The target is peptidoglycan-associated protein.

Target sequence: MKQEPSETVVQAPTGPEPVAPPTVKEPIKATPLEKKGPDAAKAAEEERRKREEEAKRKAEELARRRAEEAKRAEEARRKAEEERRRAEEERRKAEAARKIEQSLVTKKEPGIEGEVKETPLLRDIHFDFDKYNIRPADGEILRENAAVLKTIFQRDPNAKVQIEGHCDERGTAEYNLALGERRAQSAKQFLISLGLPADRITTISYGEDKPLDPRHNEEAWAKNRRAHFIILPK

Starting minibinder: DPYEEMKKKIKEAIKSGEVSKRAFRILADMFVGDEFIPRSEASKEDFENFKKIMKVIREPFKLRRKDPEKFREELKKIKKELLG

Predicted complex (target, then binder):
């Protein structure tokens, strides 16, 4: 008294709906329409046609309303996704700004009133002997520095950066003052080409007067031929 | 005005023959010009005259440290006025 196999066989989902239609003997229209005559049959057909037209209009209205709802839902979804993207971007900008702030080192710079700030996130670029052109590898460093500077300038509308130009000891002090200026200007122009505001960037040359490495060999001289970045006091 | 003093000292040094216009052009071009003469192309005499100009303007040249952008602007004006 357990098994209900007939339910499986009955299968409300058993769609073996036969092709054997009940087309046989029941003339659907014959009984009521023929007794009423040809005027009644014509009226019944006209009524059927009106119902089909009304059903078609209602279907089109529903389809149009659903298309509008789908369009509004898609627009709302797009707006929500855009809002999420903006919020994520703002979080990333805040994280970058915190990283820069945590990396800042304050120091006293001779000849400047107040304290300057430095960060390893603003990397030195280097130059070949007697050159002031930006080498390709140093161009990549400047692109990274530009992203850091954009963050600094966005967080502090009064922030200014100074690019220090430096040389090795070879040559005269006067020549190296001018070469250092050209090096700093080359770096500045490169940053301006990346969209940084010119009025936030200044340059100075120290020539040979501030070596990173005072030794008298090519290893030291290569380190000294550089542009260095500082953030000016307010 | 210290920049007028700088211009006057340069004018006097040129007029007296202590420093040539060529030497001043080399100095000005190295700091603010469109051309830079590499060490291999400038003569030793040019660099000696360069040192002489720097000695003449030593005090005004210190203004560079206080306002480097203004120093460059004023030196450009002096270059244009004295050299065309």
């Amino acid at each position: 008294m357990k098994q209900e196999p007939s339910e499986t066989v009955v299968q409300a989902p058993t769609g073996p709906e036969p092709v054997a239609p009940p087309t046989v003997k029941e003339p659907i229209k014959a009984t009521p329409l023929e007794k009423k005559g040809p005027d009644a049959a014509k009226a019944a057909e006209e009524e059927r046609r009106k119902r089909e037209e009304e059903a078609k209009r209602k279907a089109e209205e529903l389809a149009r309303r659903r298309a509008e709802e789908a369009k509004r839902a898609e627009e709302a979804r797009r707006k929500a996704e855009e809002e999420r993207r903006r919020a994520e971007e703002e979080r990333r900008k805040a994280e970058a700004a915190r990283k820069i702030e945590q990396s800042l080192v304050t120091k006293k710079e001779p000849g400047i009133e107040g304290e300057v700030k430095e960060t390893p996130l603003l990397r030195d670029i280097h130059f070949d002997f007697d050159k002031y052109n930006i080498r390709p590898a140093d161009g990549e460093i400047l692109r990274e520095n530009a992203a850091v500077l954009k963050t600094i300038f966005q967080r502090d509308p009064n922030a200014k950066v100074q690019i220090e130009g430096h040389c090795d000891e070879r040559g005269t002090a006067e020549y190296n003052l001018a070469l250092g200026e050209r090096r700093a200007q080359s770096a500045k122009q490169f940053l301006i080409s990346l969209g940084l505001p010119a009025d936030r960037i200044t340059t100075i040359s120290y020539g040979e007067d501030k070596p990173l490495d005072p030794r008298h060999n090519e290893e030291a001289w290569a380190k000294n031929r550089r542009a260095h970045f500082i953030i000016l006091p307010k | 005005d210290p920049y007028e003093e700088m211009k006057k000292k340069i004018k006097e040094a040129i007029k007296s023959g202590e420093v040539s216009k060529r030497a001043f052009r080399i100095l000005a071009d190295m700091f603010v010009g469109d051309e830079f003469i590499p060490r291999s192309e400038a003569s030793k005499e040019d660099f000696e005259n360069f040192k002489k100009i720097m000695k003449v303007i030593r005090e005004p040249f210190k203004l560079r440290r206080k306002d480097p952008e203004k120093f460059r602007e004023e030196l450009k004006k002096i270059k244009k006025e004295l050299l065309g």

None of these binders was made or tested; all structures and binding effects are predictions.

## Step 1

Is Met30Tyr/Arg72Asn likely to make the binder stickier?

Result: No, it is predicted to be far less sticky, so the starting sequence remains the working design. Binder Met30, in helix 2, lies against target Tyr175 and Ala178, while Arg72, in helix 4, forms a salt bridge with target Glu181. The variant cannot be placed reliably, leaving each swap's role unclear.

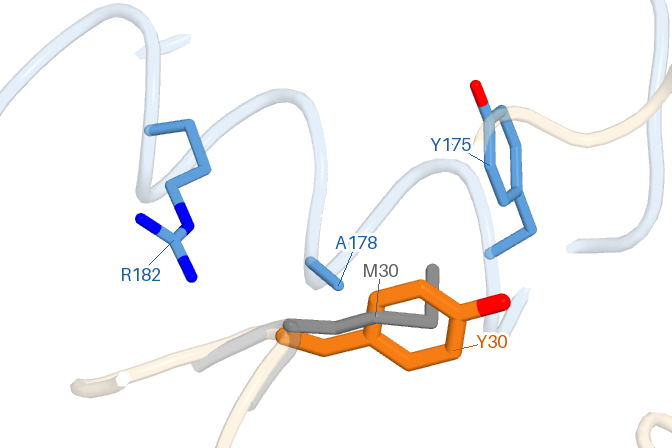
Met30Tyr (old side chain gray, new orange) beside target Tyr175, Ala178 and Arg182 (blue). These views use one predicted model apiece and draw its polar contacts as dashes; some don't hold up in repeat predictions, and the text doesn't count them.

## Step 2

Phe31Asn/Phe47Val: keep or toss?

Result: Toss; predicted binding worsens greatly. Binder Phe31 (helix 2) covers target Leu177, Ala178 and Glu181, and Phe47 (helix 3) meets target Tyr175. Removing both rings probably costs hydrophobic packing, though no dependable complex emerges.

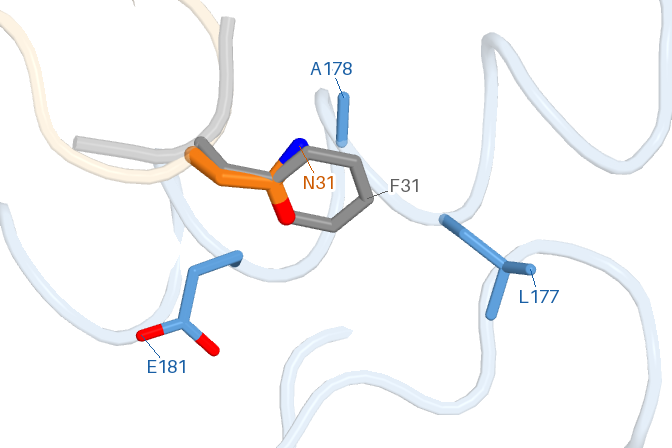
Phe31Asn beside target Leu177, Ala178 and Glu181.

## Step 3

How is binding affected by Phe47Leu/Phe50Tyr, both in helix 3?

Result: Negatively, by prediction, so both are dropped. Binder Tyr50 still meets target Glu174, but Leu47 loses steady contact with target Tyr175, perhaps because leucine has less reach.

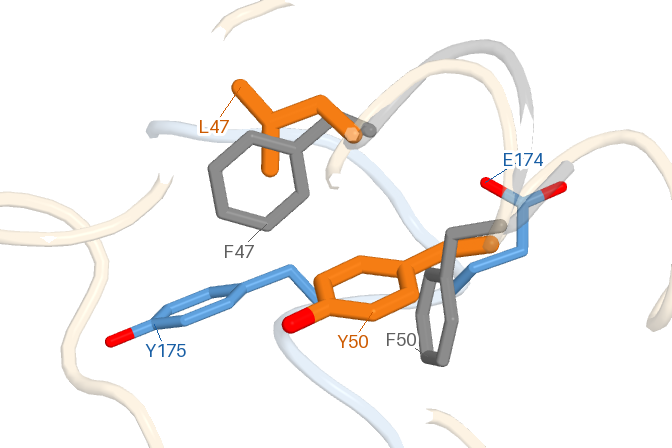
Phe47Leu/Phe50Tyr beside target Glu174 and Tyr175.

## Step 4

Would Arg39Thr/Glu69Asn bind better or worse than the working design?

Result: Worse, as modelled, and it is set aside. Binder loop residue Arg39 pairs with target Asp130 and also contacts Phe129, Arg170 and Tyr175; threonine offers only a hydrogen bond to Asp130. In helix 4, Asn69 gives up the salt bridge to target Lys188. Either lost charge pair could contribute.

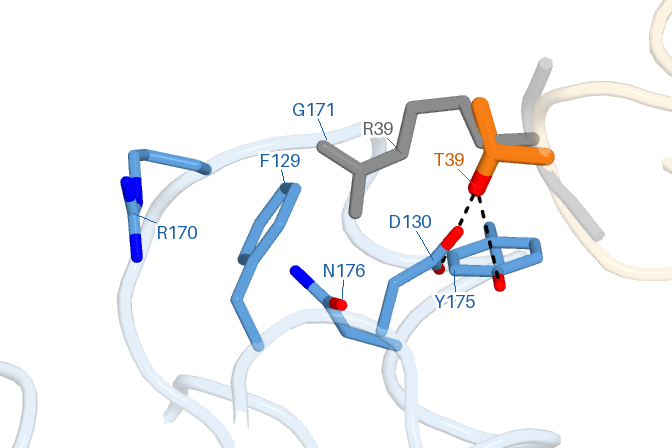
Arg39Thr beside target Phe129, Asp130, Arg170 and Tyr175.

## Step 5

Does Gly33Asp/Arg39Phe sacrifice binding strength?

Result: Yes, predicted strength falls steeply, and neither swap stays. Binder Gly33, in the loop, hydrogen-bonds to target Arg182 through its backbone. Aspartate may constrain that backbone, and phenylalanine cannot form Arg39's salt bridge, but there is no trustworthy structure to confirm a cause.

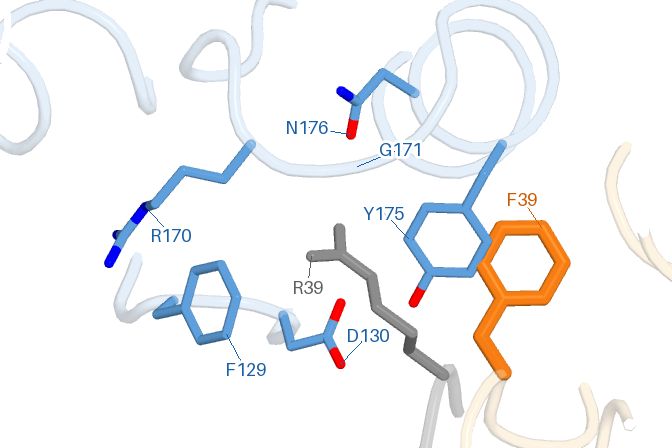
Arg39Phe, overlaid on the earlier pose, beside target Phe129, Asp130 and Tyr175.

## Step 6

Does Met54Phe/Arg65Phe, in helix 3, bind less or more avidly than the working design?

Result: More avidly, by prediction, and it becomes the working design. Binder Phe54 retains target Glu174 and adds Leu177. Phe65 trades hydrogen bonds to target Pro110 and Tyr206 for packing across Gly111, Ile204 and Tyr206. Although binder Phe50 slips from Glu174, the new rings together plausibly bury more nonpolar surface.

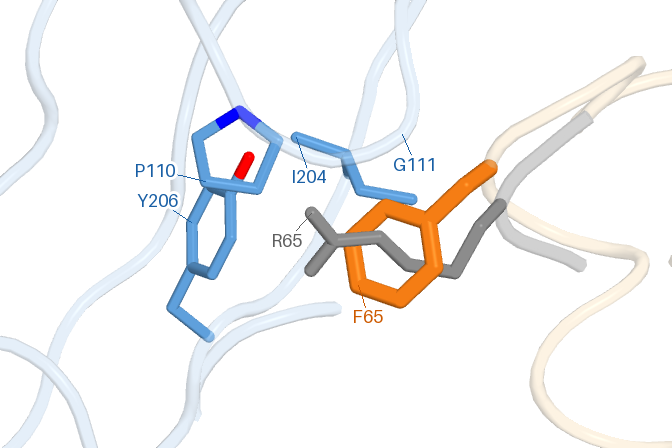
Arg65Phe beside target Pro110, Gly111, Ile204 and Tyr206.

## Step 7

Is Met30Tyr/Phe65Lys likely to make the binder stickier?

Result: No, it is expected to be much less sticky and is discarded. Binder Tyr30 keeps target Ala178 and Arg182 but loses Tyr175. Lys65 keeps only target Ile204, suggesting that a flexible, charged chain covers this patch less well than a ring. Either swap could be responsible.

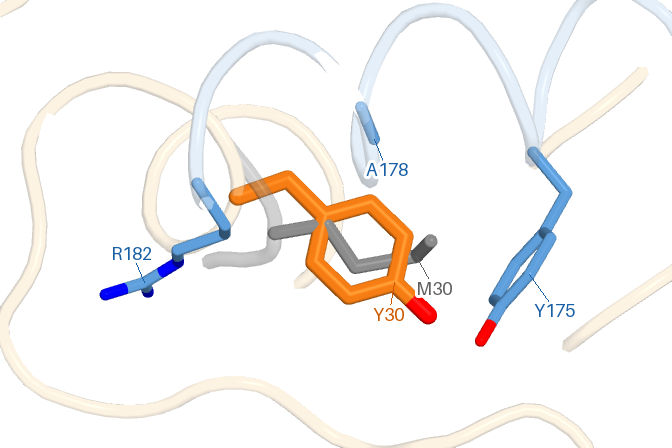
Met30Tyr beside target Tyr175, Ala178 and Arg182.

## Step 8

Arg72Lys: keep or toss?

Result: Keep; computed binding improves, and Lys72 joins the working design. It preserves the salt bridge to target Glu181 and the hydrogen bond to Thr203, while adding packing against Glu181 and a bond to Thr203's backbone. The smaller charged group apparently fits better. Binder Glu69 also gains contacts with target Thr202 and Thr203.

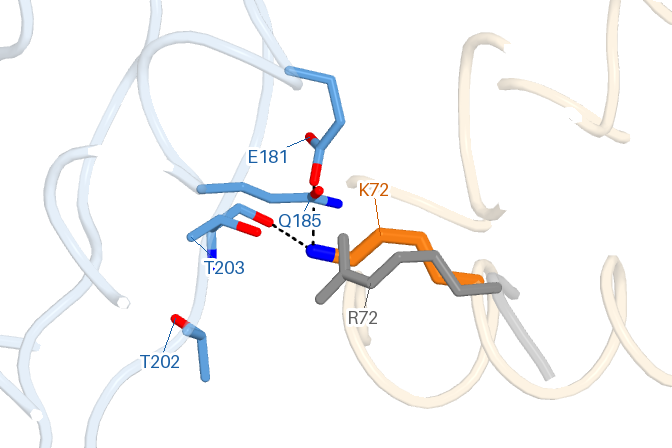
Arg72Lys beside target Glu181, Gln185, Thr202 and Thr203.

## Step 9

How is binding affected by the loop swap Pro38Leu?

Result: Hardly at all in the prediction, so proline stays. Binder Pro38 only grazes target Asp130 and Tyr175. Leucine and neighboring Arg39 both settle against Asp130, but nonpolar contact with a charged residue probably earns little.

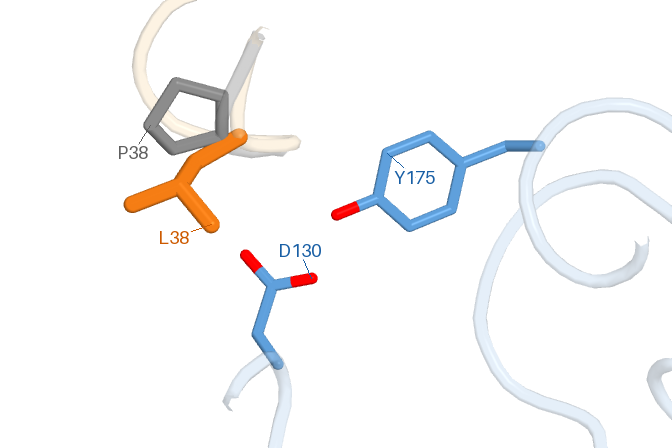
Pro38Leu beside target Asp130 and Tyr175.

## Step 10

Would Gly33Arg/Arg39Glu bind better or worse than the working design?

Result: Far worse, as computed, so it is dropped. No reliable binding arrangement emerges. Repulsion is a plausible cause, since the binder loop would bring arginine toward target Arg182 and glutamate toward target Asp130.

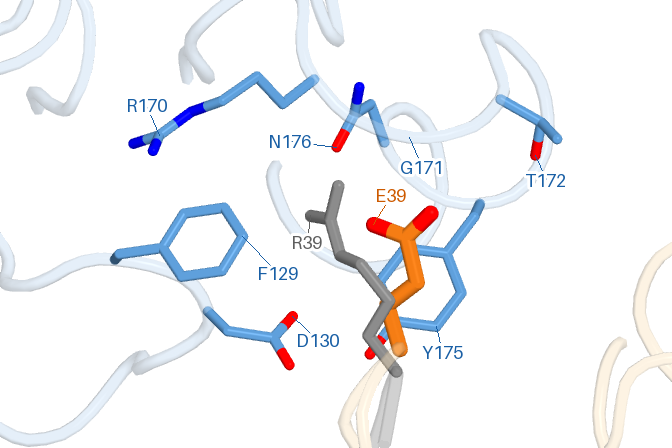
Arg39Glu beside target Asp130, Arg170, Tyr175 and Asn176.

## Step 11

Does Phe47Met sacrifice binding strength?

Result: No, predicted strength is about the same, and the working design retains Phe47. Methionine also rests against target Tyr175, suggesting that a long nonpolar chain can stand in for the ring.

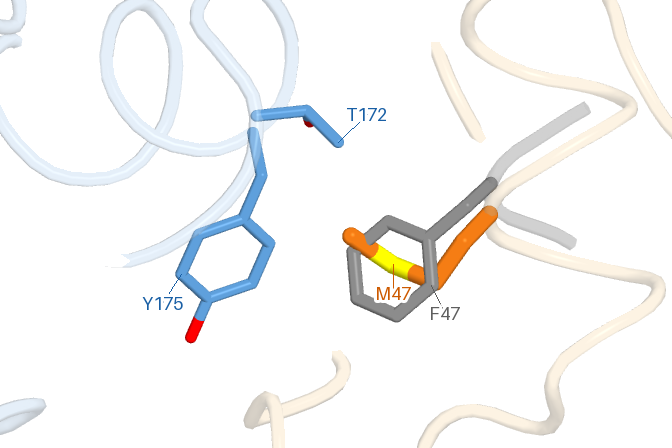
Phe47Met beside target Thr172 and Tyr175.

## Step 12

Does Ile37Tyr/Pro38Val bind less or more avidly than the working design?

Result: Less avidly, as modelled, and neither swap is kept. The backbone hydrogen bond from binder Ile37 to target Tyr175 disappears, and neither new residue holds a lasting contact. Adding bulk while removing a rigid proline may reshape the loop.

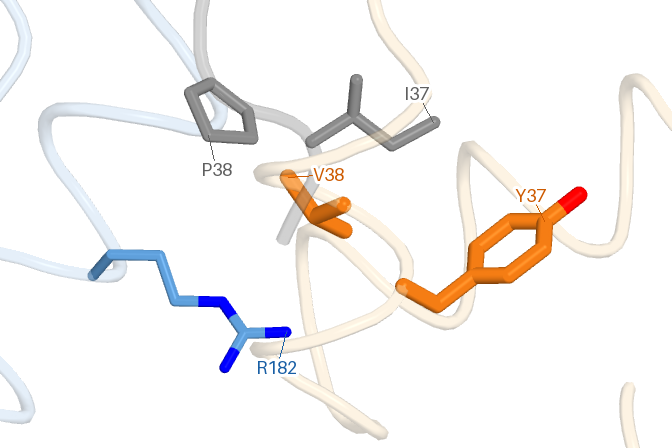
Ile37Tyr/Pro38Val with target Arg182, the old binder overlaid on the new pose.

## Step 13

Is Arg64Val/Phe65Tyr, in helix 3, likely to make the binder stickier?

Result: No, it is predicted to be far less sticky and is rejected. Valine loses Arg64's contacts with target Ile204 and Ser205. Tyr65 exchanges packing against target Ile204 and Tyr206 for hydrogen bonds to Glu181 and Ser205. Binder Arg58 gains a salt bridge to target Glu174 while Arg39 loses its own, suggesting that the whole binder shifts.

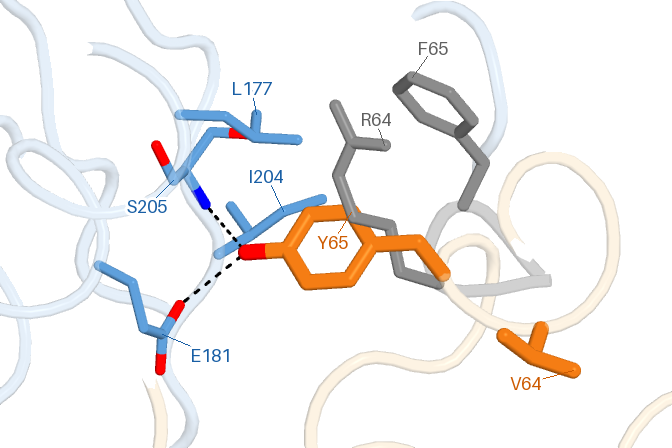
Arg64Val/Phe65Tyr with target Glu181, Ile204 and Ser205, the old binder overlaid on the new pose.

## Step 14

Phe47Ala/Glu69Ala: keep or toss?

Result: Toss; modelled binding worsens sharply. Binder position 47 loses target Tyr175, and position 69 loses Lys188, Thr202 and Thr203. Binder Phe54 and Phe61 also leave target Leu177. The alanines seem too short, and new contacts with target Glu174 do not compensate.

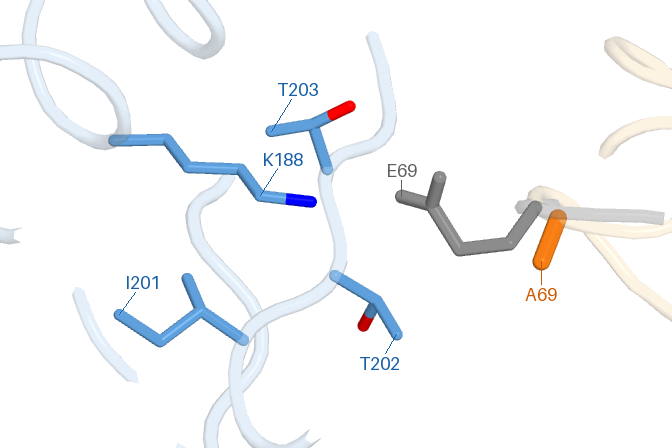
Glu69Ala beside target Lys188, Thr202 and Thr203.

## Step 15

How is binding affected by Phe36Trp/Phe50Lys?

Result: Negatively, by prediction, so the working design stands. In the binder loop, Trp36 meets the same target residues as phenylalanine, and position 50 still only brushes the surface. The cost may be indirect: binder Phe47 loses target Tyr175, and binder Glu69 loses its salt bridge.

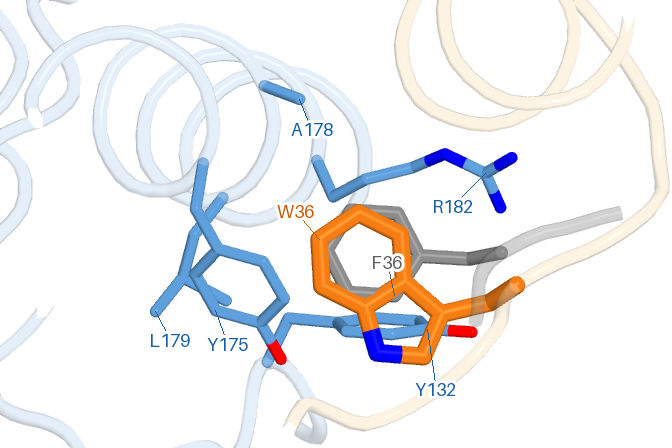
Phe36Trp beside target Tyr132, Tyr175, Ala178, Leu179 and Arg182.

## Step 16

Would Met30Ala/Ala42Val bind better or worse than the working design?

Result: Better, as predicted, and both swaps are kept. Binder Val42 gives the loop a new nonpolar contact with target Tyr175. Ala30 sheds methionine's packing but retains the backbone bond to target Arg182, which now bonds to binder Asp34 instead of Gly33 and Glu35. The loop may settle more favorably, though neither swap can be credited alone.

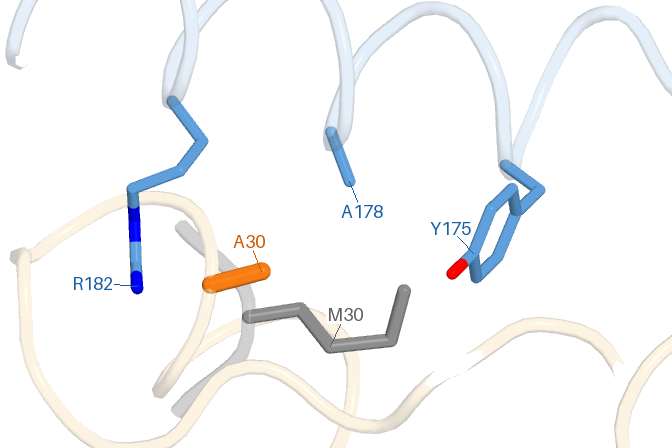
Met30Ala beside target Tyr175, Ala178 and Arg182.

## What the predictions favor

The best design carries Met30Ala/Ala42Val/Met54Phe/Arg65Phe/Arg72Lys and is predicted to bind far better than the start, with a confidently modelled interface.

Final sequence: DPYEEMKKKIKEAIKSGEVSKRAFRILADAFVGDEFIPRSEVSKEDFENFKKIFKVIREPFKLRFKDPEKFKEELKKIKKELLG

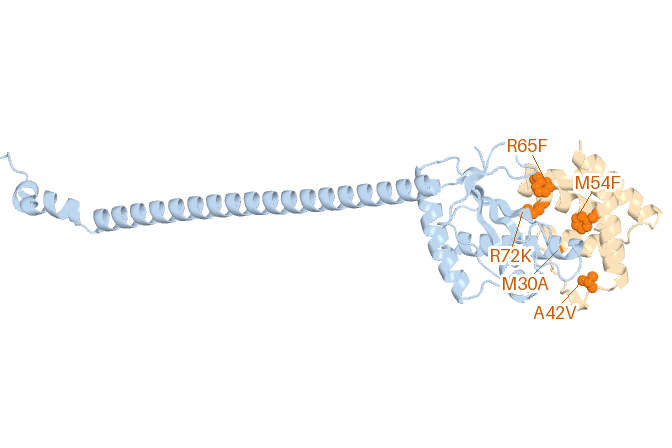
The final complex, with the target pale blue, the binder pale orange and changed side chains as orange spheres.

The predictions favor nonpolar coverage of the target helix around Tyr175, Leu177 and Ala178. The binder supplies this through Phe31, Phe36, Phe54, phenylalanine or methionine at 47, and Val42 paired with a small Ala30. Binder Arg64 and Phe65 extend the interface over target Ile204 to Tyr206.

They also favor complementary charges: binder Arg39 with target Asp130, binder Glu69 with target Lys188, and binder Lys72 with target Glu181. Lys72 is the only gain traced to a single swap. The binder's backbone should keep its hydrogen bonds to target Tyr175 and Arg182.

The warnings all come from paired swaps, so individual blame is uncertain. In the binder, the predictions discourage replacing Gly33 or Ile37, removing the charges at 39, 64 or 69, placing tyrosine at 30, shortening 47, and making 31 or 65 polar.